The target is a putative acyl carrier protein from Enterobacteriaceae, or possibly one domain of it. The site is a patch of helices and loops where hydrophobic side chains sit among acidic ones, and the binder is a nanobody. All the structures and binding effects here come from computation; none has been measured.

The target sequence: MVNREIVMDYILSCLQDLVENGVEIKPDSDLVNDLGLESIKVMDLLMMLEDRFDISIPINILLNVKPPAQLMETLLPWLENK

The starting nanobody: QVQLVESGGGSVQAGGSLRLSCAASGTLDNVLFLGWFRQAPGKEREGVAALEVEDGATYYADSVKGRFTVSLDNAKNTVYLQMNSLKPEDTALYYCAALKVIVNPLGFEMLRFYWGQGTQVTVSA

A model of the two together, with the target as the first chain:
């Protein structure tokens, strides 16, 4: 069963692998400005999400989605319908 | 639908060079990124290099900056990875990847990765 906690925990786990050591990751951290996530790492994140949840990623993740909490909220409707 | 076919892998000694090619069949319309991922034995697949199709901007993993160069030949729909100063840690299965915008049945724009089958690069000490 996919729920908010499972989705959030996975997003944070992926970000811990992608972000430089010593950078604090919170649900409201800005992926670019706070975490310094470069485009190649964003592609890694998208790949990890597609693989873990077996879905296509909605494009609005690239447009206005900045913090992990907002990323989770954007993905959740697509996952609950699986 | 985009199909990707890699070539150019092989075995080389440390310090050597290889050039990977990835021929894309079909159109690059709505492809945002073309690039290369790799997976070493026992490790997660990781991004190596990517190119934005619209403006040609390139991005590299820190571990390959200054050694690898990604490029696109639009006339041939072929993306290249020039790998110089190869190290044993570069040993991996290299995948060509395309990140494309698709429209789902409900009319929403979605992102999808398309992958090649991979080409092996082995770098011996």
């Amino acid at each position: 069963m996919v729920n908010r906690e499972i989705v959030m925990d996975y997003i944070l786990s992926c970000l811990q692998d992608l972000v430089e050591n010593g950078v604090e990751i919170k649900p409201d951290s800005d992926l670019v400005n706070d975490l310094g996530l470069e485009s190649i790492k964003v592609m890694d994140l998208l790949m990890m999400l597609e693989d873990r949840f077996d879905i296509s990623i909605p494009i609005n993740i690239l447009l206005n989605v900045k913090p992990p909490a907002q990323l989770m909220e954007t993905l959740l409707p697509w996952l609950e319908n699986k | 639908q985009v199909q990707l076919v890699e070539s150019g892998g092989g075995s080389v000694q440390a310090g050597g060079s290889l050039r990977l090619s990835c021929a894309a069949s079909g159109t690059l319309d709505n492809v945002l990124f073309l690039g290369w991922f790799r997976q070493a034995p026992g490790k997660e697949r990781e991004g190596v290099a990517a190119l934005e199709v619209e403006d040609g901007a390139t991005y590299y993993a820190d571990s390959v900056k200054g050694r690898f160069t990604v490029s696109l030949d639009n006339a041939k729909n072929t993306v290249y990875l020039q790998m110089n100063s190869l190290k044993p840690e570069d040993t991996a299965l290299y995948y060509c990847a395309a990140l494309k915008v698709i429209v789902n049945p409900l009319g929403f724009e979605m992102l999808r990765f398309y992958w090649g089958q991979g080409t092996q690069v082995t770098v011996s000490a």

Residues are numbered sequentially along each chain, without an antibody numbering scheme. At the start, the binder's framework, CDR1 and CDR2 gather around the target's Met43 and Met47, while CDR3 runs along target residues Ser56 to Ile59. Each candidate is built on the best design so far, the incumbent, and judged against it.

The first candidate changes alanine 50 to phenylalanine in CDR2, and its predicted affinity is similar to the incumbent's. Alanine touches the target's Met43, and the ring reaches Ile40 as well. Elsewhere, binder Leu99 picks up Met43 while binder Arg45 loses the target's Met47, so gains and losses may cancel. The swap is not kept.

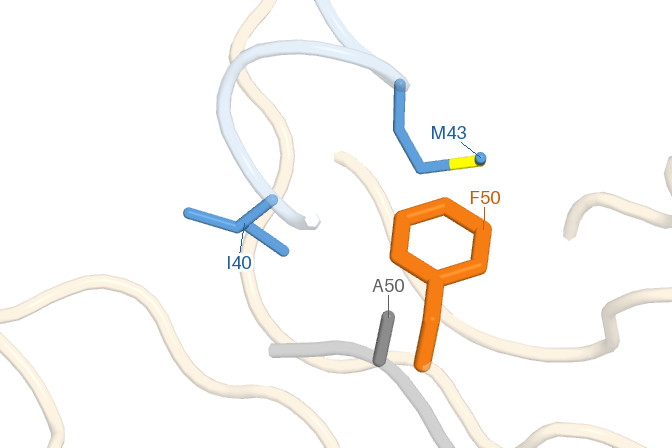
Alanine 50 to phenylalanine beside target Ile40 and Met43, with the old side chain in gray, the new in orange and the target's residues in blue. In every panel, a dashed line is a polar contact in that particular model; some don't hold up in repeat predictions, and the text doesn't count them.

With tyrosine 59 to asparagine, also in CDR2, modelled binding moves neither up nor down. Tyrosine rests on the target's Ser39. Asparagine instead hydrogen bonds to Glu38 and to the backbone of Ile40, and lies against Ile40 too. Hydrogen bonds must pay for the water they displace, which may be why the trade is even. Tyrosine stays.

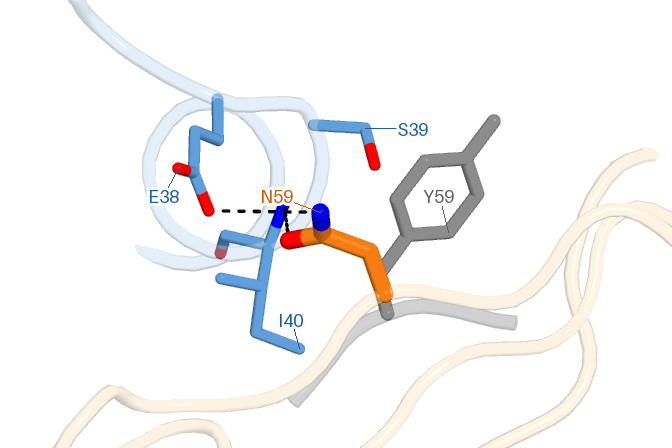
Tyrosine 59 to asparagine, with target Glu38, Ser39 and Ile40.

Swapping glutamate 109 to phenylalanine in CDR3 yields a binder predicted to match the incumbent. Both residues lie against the target's Ile59 and form a backbone-to-backbone hydrogen bond with it. That bond needs no particular side chain, which could explain the tolerance. Glutamate remains.

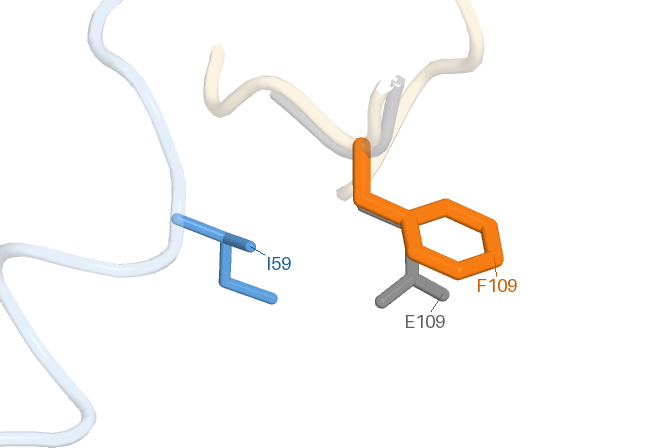
Glutamate 109 to phenylalanine, next to target Ile59.

In the phenylalanine 108 to tyrosine candidate, computed recognition of the target is essentially unchanged. Either CDR3 ring sits against the target's Trp78, and the added hydroxyl finds no new partner. The incumbent stands.

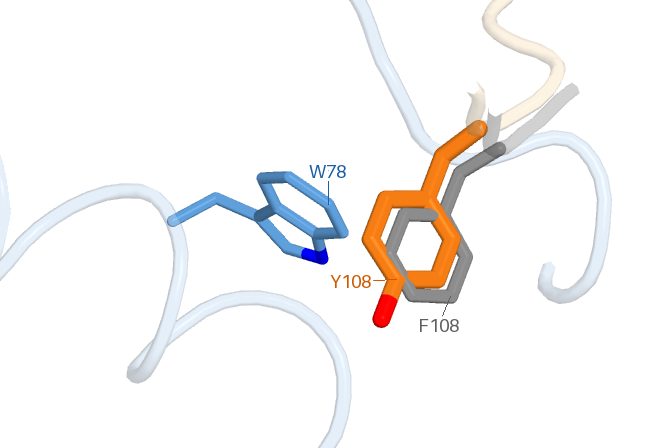
Phenylalanine 108 to tyrosine, next to target Trp78.

Changing leucine 111 to arginine together with phenylalanine 113 to serine sharply decreases predicted affinity. In the incumbent's CDR3, Leu111 touches the target's Ile59 and Leu62 and pairs its backbone with Ile57. Phe113 nestles among the target's Met43, Leu46, Met47 and Glu50, its backbone hydrogen bonding to Glu50. The candidate cannot be placed reliably on the target. Losing so much hydrophobic surface is a likely cause, though the swaps cannot be judged separately. Both are dropped.

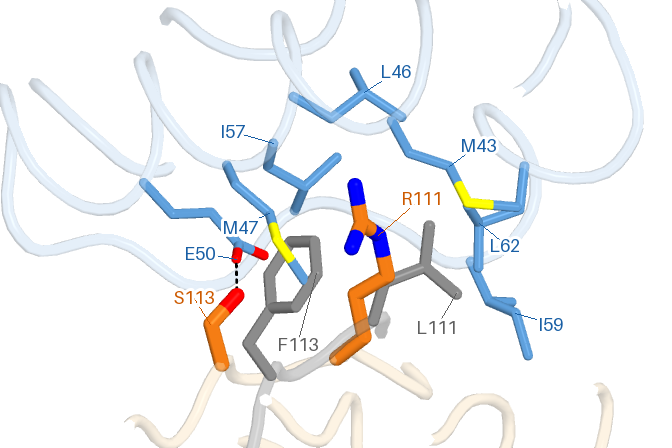
Leucine 111 to arginine and phenylalanine 113 to serine, with target Met43, Leu46, Met47, Glu50, Ile57, Ile59 and Leu62.

For asparagine 104 to aspartate plus leucine 111 to isoleucine, predicted affinity is higher. Position 104, in CDR3, only grazes the target's Trp78 in either form. Isoleucine keeps leucine's contacts and adds packing against the target's Ile57. Meanwhile binder Leu99 meets the target's Met43, and binder Phe37 and Ala50 lose it. Isoleucine's different branching may fit this hydrophobic patch more snugly, but neither swap is tested alone. The pair becomes the incumbent.

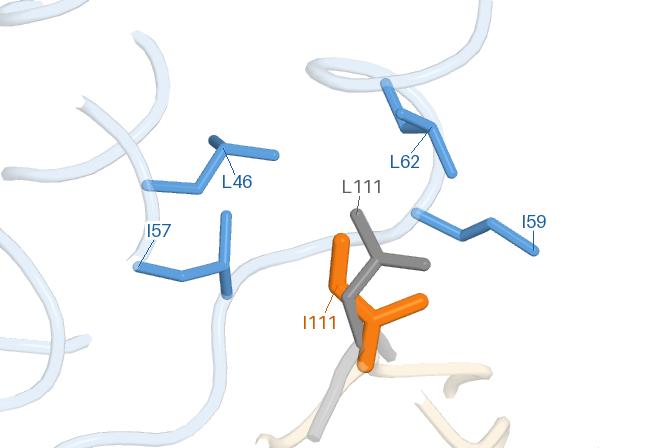
Leucine 111 to isoleucine, with target Leu46, Ile57, Ile59 and Leu62.

After aspartate 104 to glutamate and isoleucine 111 to lysine, modelled binding falls steeply. No dependable bound arrangement emerges. Position 104 has little contact to lose, whereas Ile111 sits among the target's Ile57, Ile59 and Leu62, where burying a charge should be costly. That makes lysine the likelier cause, without proving it. Neither swap is kept.

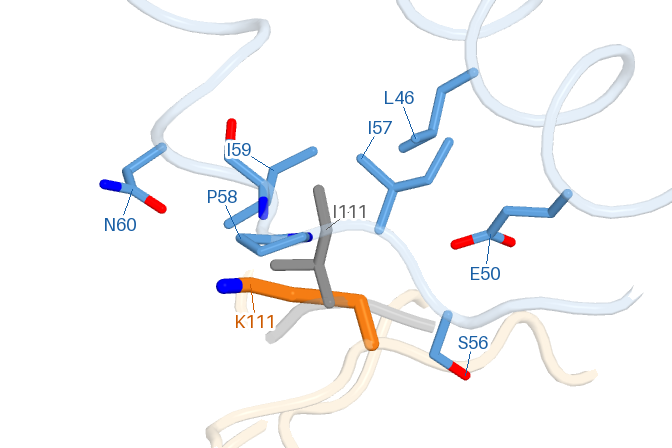
Isoleucine 111 to lysine, with target Leu46, Glu50, Ser56, Ile57, Pro58, Ile59 and Asn60.

Phenylalanine 33 to arginine, in CDR1, yields a binder predicted to hold the target more tightly. Both side chains lean on the target's Met43, which binder Phe37 and Ala50 now regain and Leu99 releases. These contacts do not clearly explain the gain. A positive charge might suit this acidic target, although no salt bridge appears. Arg33 joins the incumbent.

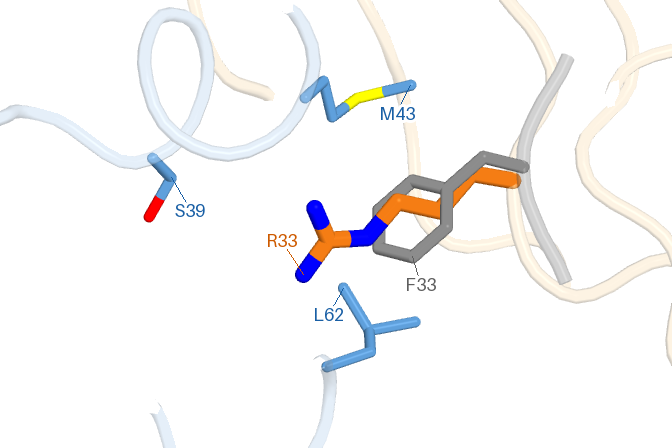
Phenylalanine 33 to arginine, with target Ser39, Met43 and Leu62.

With leucine 32 to lysine and glutamate 109 to methionine, computed recognition is far poorer. In CDR1, Leu32 touches the target's Ile59, while lysine shifts to Leu62. Met109 preserves glutamate's packing and backbone bond with Ile59. Since position 109 has already tolerated phenylalanine, suspicion falls on the charge placed against hydrophobic surface, but the pair leaves this unsettled. The incumbent holds.

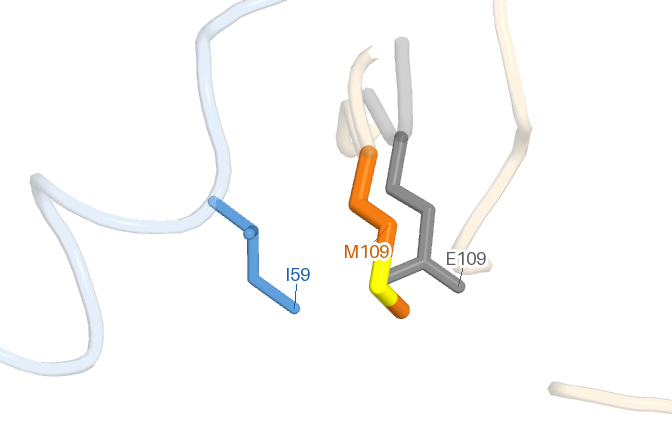
Glutamate 109 to methionine, next to target Ile59.

The swap of phenylalanine 113 to leucine greatly reduces expected affinity, and no trustworthy complex is found. Leucine is hydrophobic too, but it probably cannot fill the space the broad ring occupies among the target's Met43, Leu46, Met47 and Glu50. Phenylalanine stays.

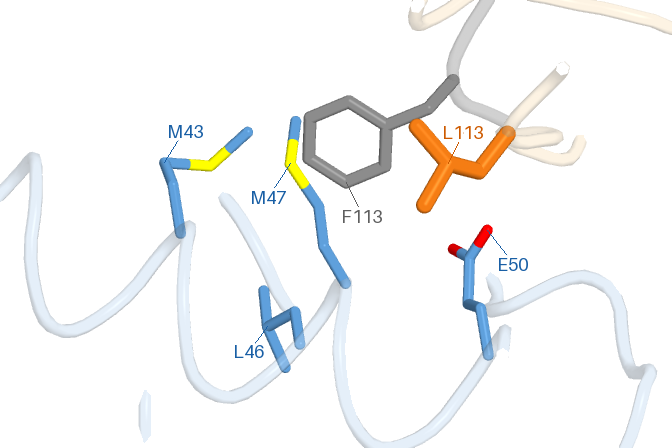
Phenylalanine 113 to leucine, with target Met43, Leu46, Met47 and Glu50.

For phenylalanine 113 to lysine, predicted affinity is much lower, again with no reliable placement on the target. Lysine could in principle pair with the target's Glu50, but it gives up the ring's fit against the methionines and Leu46, which seems to matter more. The swap is discarded.

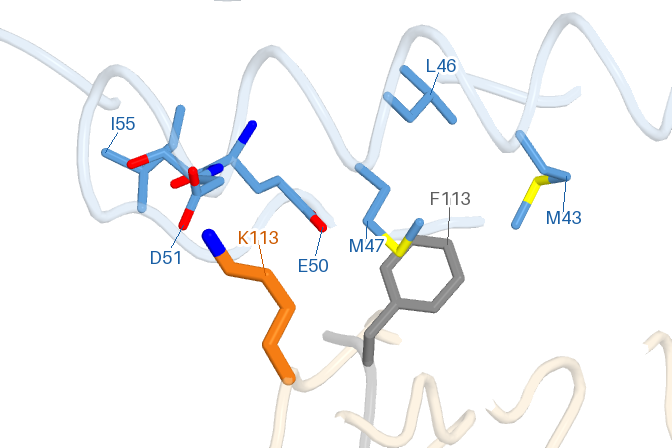
Phenylalanine 113 to lysine, with target Met43, Leu46, Met47, Glu50, Asp51 and Ile55.

Following glutamate 109 to tyrosine with methionine 110 to isoleucine, modelled binding drops a long way, and the bound position becomes uncertain. The incumbent's Met110 stretches across the target's Ser56, Ile57, Pro58 and Trp78. A shorter, branched isoleucine may fail to span them or may disturb the backbone bonds on either side, though the tyrosine could also contribute. Both are set aside.

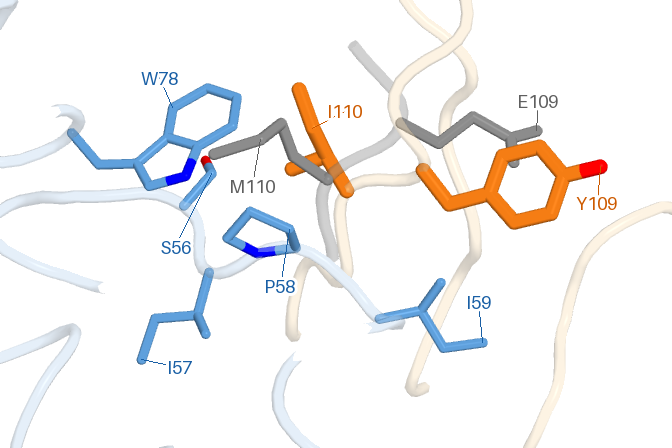
Methionine 110 to isoleucine and glutamate 109 to tyrosine, with target Ser56, Ile57, Pro58, Ile59 and Trp78.

Isoleucine 102 to methionine, in CDR3, gives a binder predicted to be about equal to the incumbent. Isoleucine only brushes the target's Ser56 and methionine makes no lasting contact, so little seems to be at stake. Isoleucine remains.

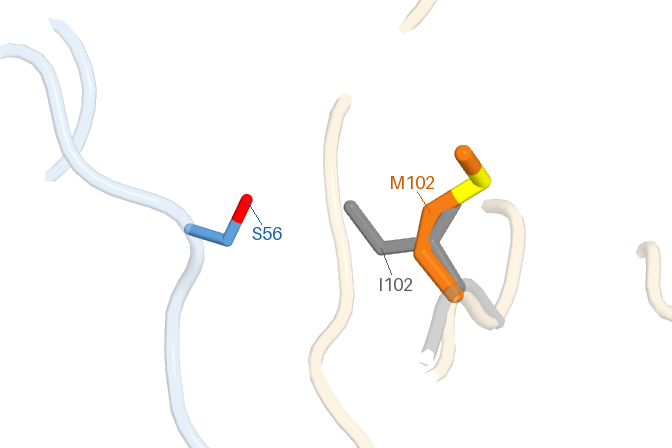
Isoleucine 102 to methionine, near target Ser56.

When alanine 50 to phenylalanine is tried on the present incumbent, computed recognition is better. As before, the ring adds the target's Ile40 to Met43, and binder Leu99 meets Met43. This time binder Arg45 keeps its contact, and binder Ile111 also reaches the target's Leu46. The intervening swaps may let the interface settle around the ring, so an even trade in one background can pay off in another. Phe50 is carried forward.

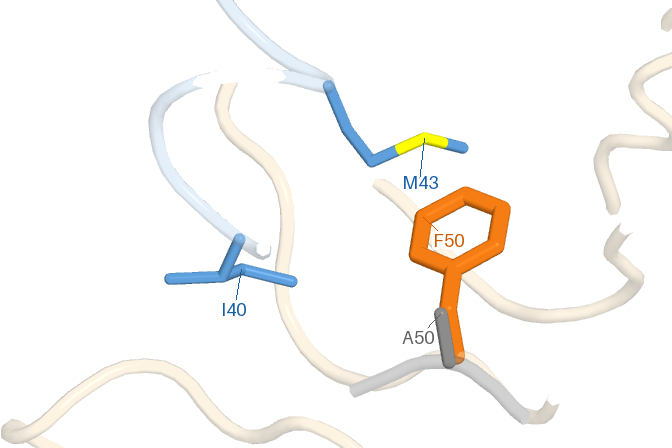
Alanine 50 to phenylalanine, with target Ile40 and Met43.

Changing methionine 110 to glutamine along with arginine 112 to lysine strongly decreases predicted affinity. Glutamine keeps the target's Ser56 and Ile57 but loses Pro58 and Trp78. Position 112 only skims the target's Glu50 and Ser56 either way. A polar amide is a poor partner for those two rings, so the loss plausibly comes from position 110, though it is not isolated. Neither swap is adopted.

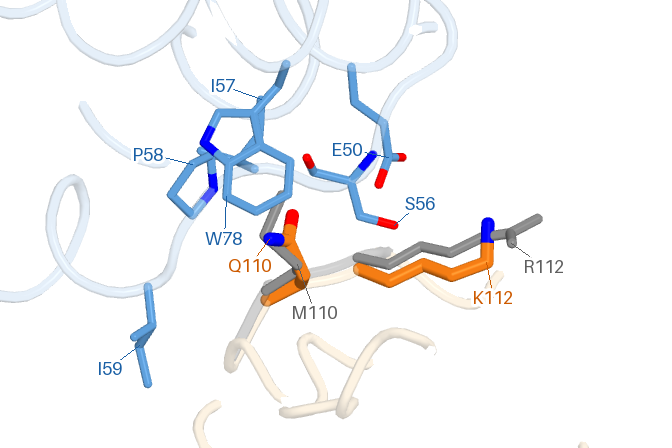
Methionine 110 to glutamine and arginine 112 to lysine, with target Glu50, Ser56, Ile57, Pro58, Ile59 and Trp78.

With phenylalanine 113 to leucine in this newer background, predicted affinity is far lower. Here the complex can be modelled: leucine keeps the target's Leu46 and Met47 and the backbone bond to Glu50, but no longer packs against Met43 or Glu50. New contacts from binder Leu99 to target Leu46 and from binder Arg112 to target Ile55 do not compensate. The ring's breadth again appears to matter, and Phe113 is retained.

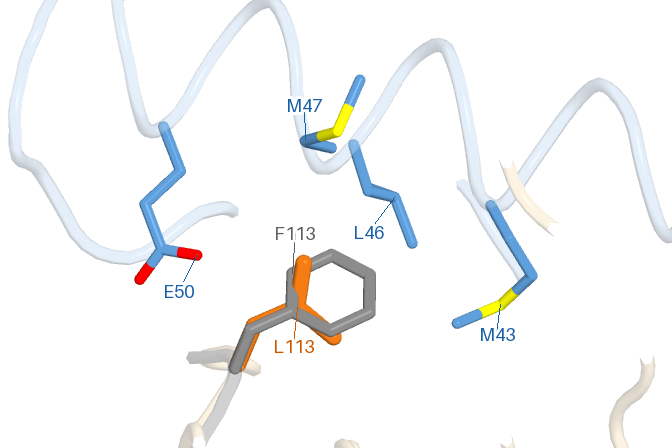
Phenylalanine 113 to leucine, among target Met43, Leu46, Met47 and Glu50.

The best design overall carries Arg33, Phe50, Asp104 and Ile111. It is predicted to bind far better than the start, with moderate confidence in the modelled interface.

Its sequence: QVQLVESGGGSVQAGGSLRLSCAASGTLDNVLRLGWFRQAPGKEREGVAFLEVEDGATYYADSVKGRFTVSLDNAKNTVYLQMNSLKPEDTALYYCAALKVIVDPLGFEMIRFYWGQGTQVTVSA

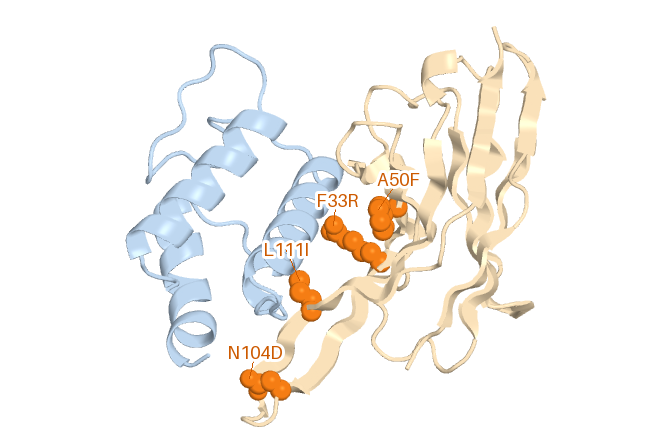
The whole final complex, with the target in pale blue, the binder in pale orange and the side chains that differ from the start as orange spheres.

For this target, the predictions favor a well-fitted hydrophobic CDR3. Binder position 113 wants phenylalanine against the target's Met43, Leu46, Met47 and Glu50. Position 111 suits a branched hydrophobic residue such as isoleucine beside the target's Ile57, Ile59 and Leu62, and position 110 appears to want methionine's reach to Pro58 and Trp78. The backbone hydrogen bonds from binder positions 109, 111 and 113 are worth preserving.

Around the target's Met43, the predictions favor arginine at binder position 33 and, in the right background, phenylalanine at 50, with framework Phe37, Arg45 and Trp115 covering the target's Met47. Binder positions 59, 102, 108 and 109 show some latitude. Avoid leucine or lysine at 113 and, on the weaker evidence of paired swaps, serine at 113, positive charge at 32 or 111, and a branched or polar residue at 110.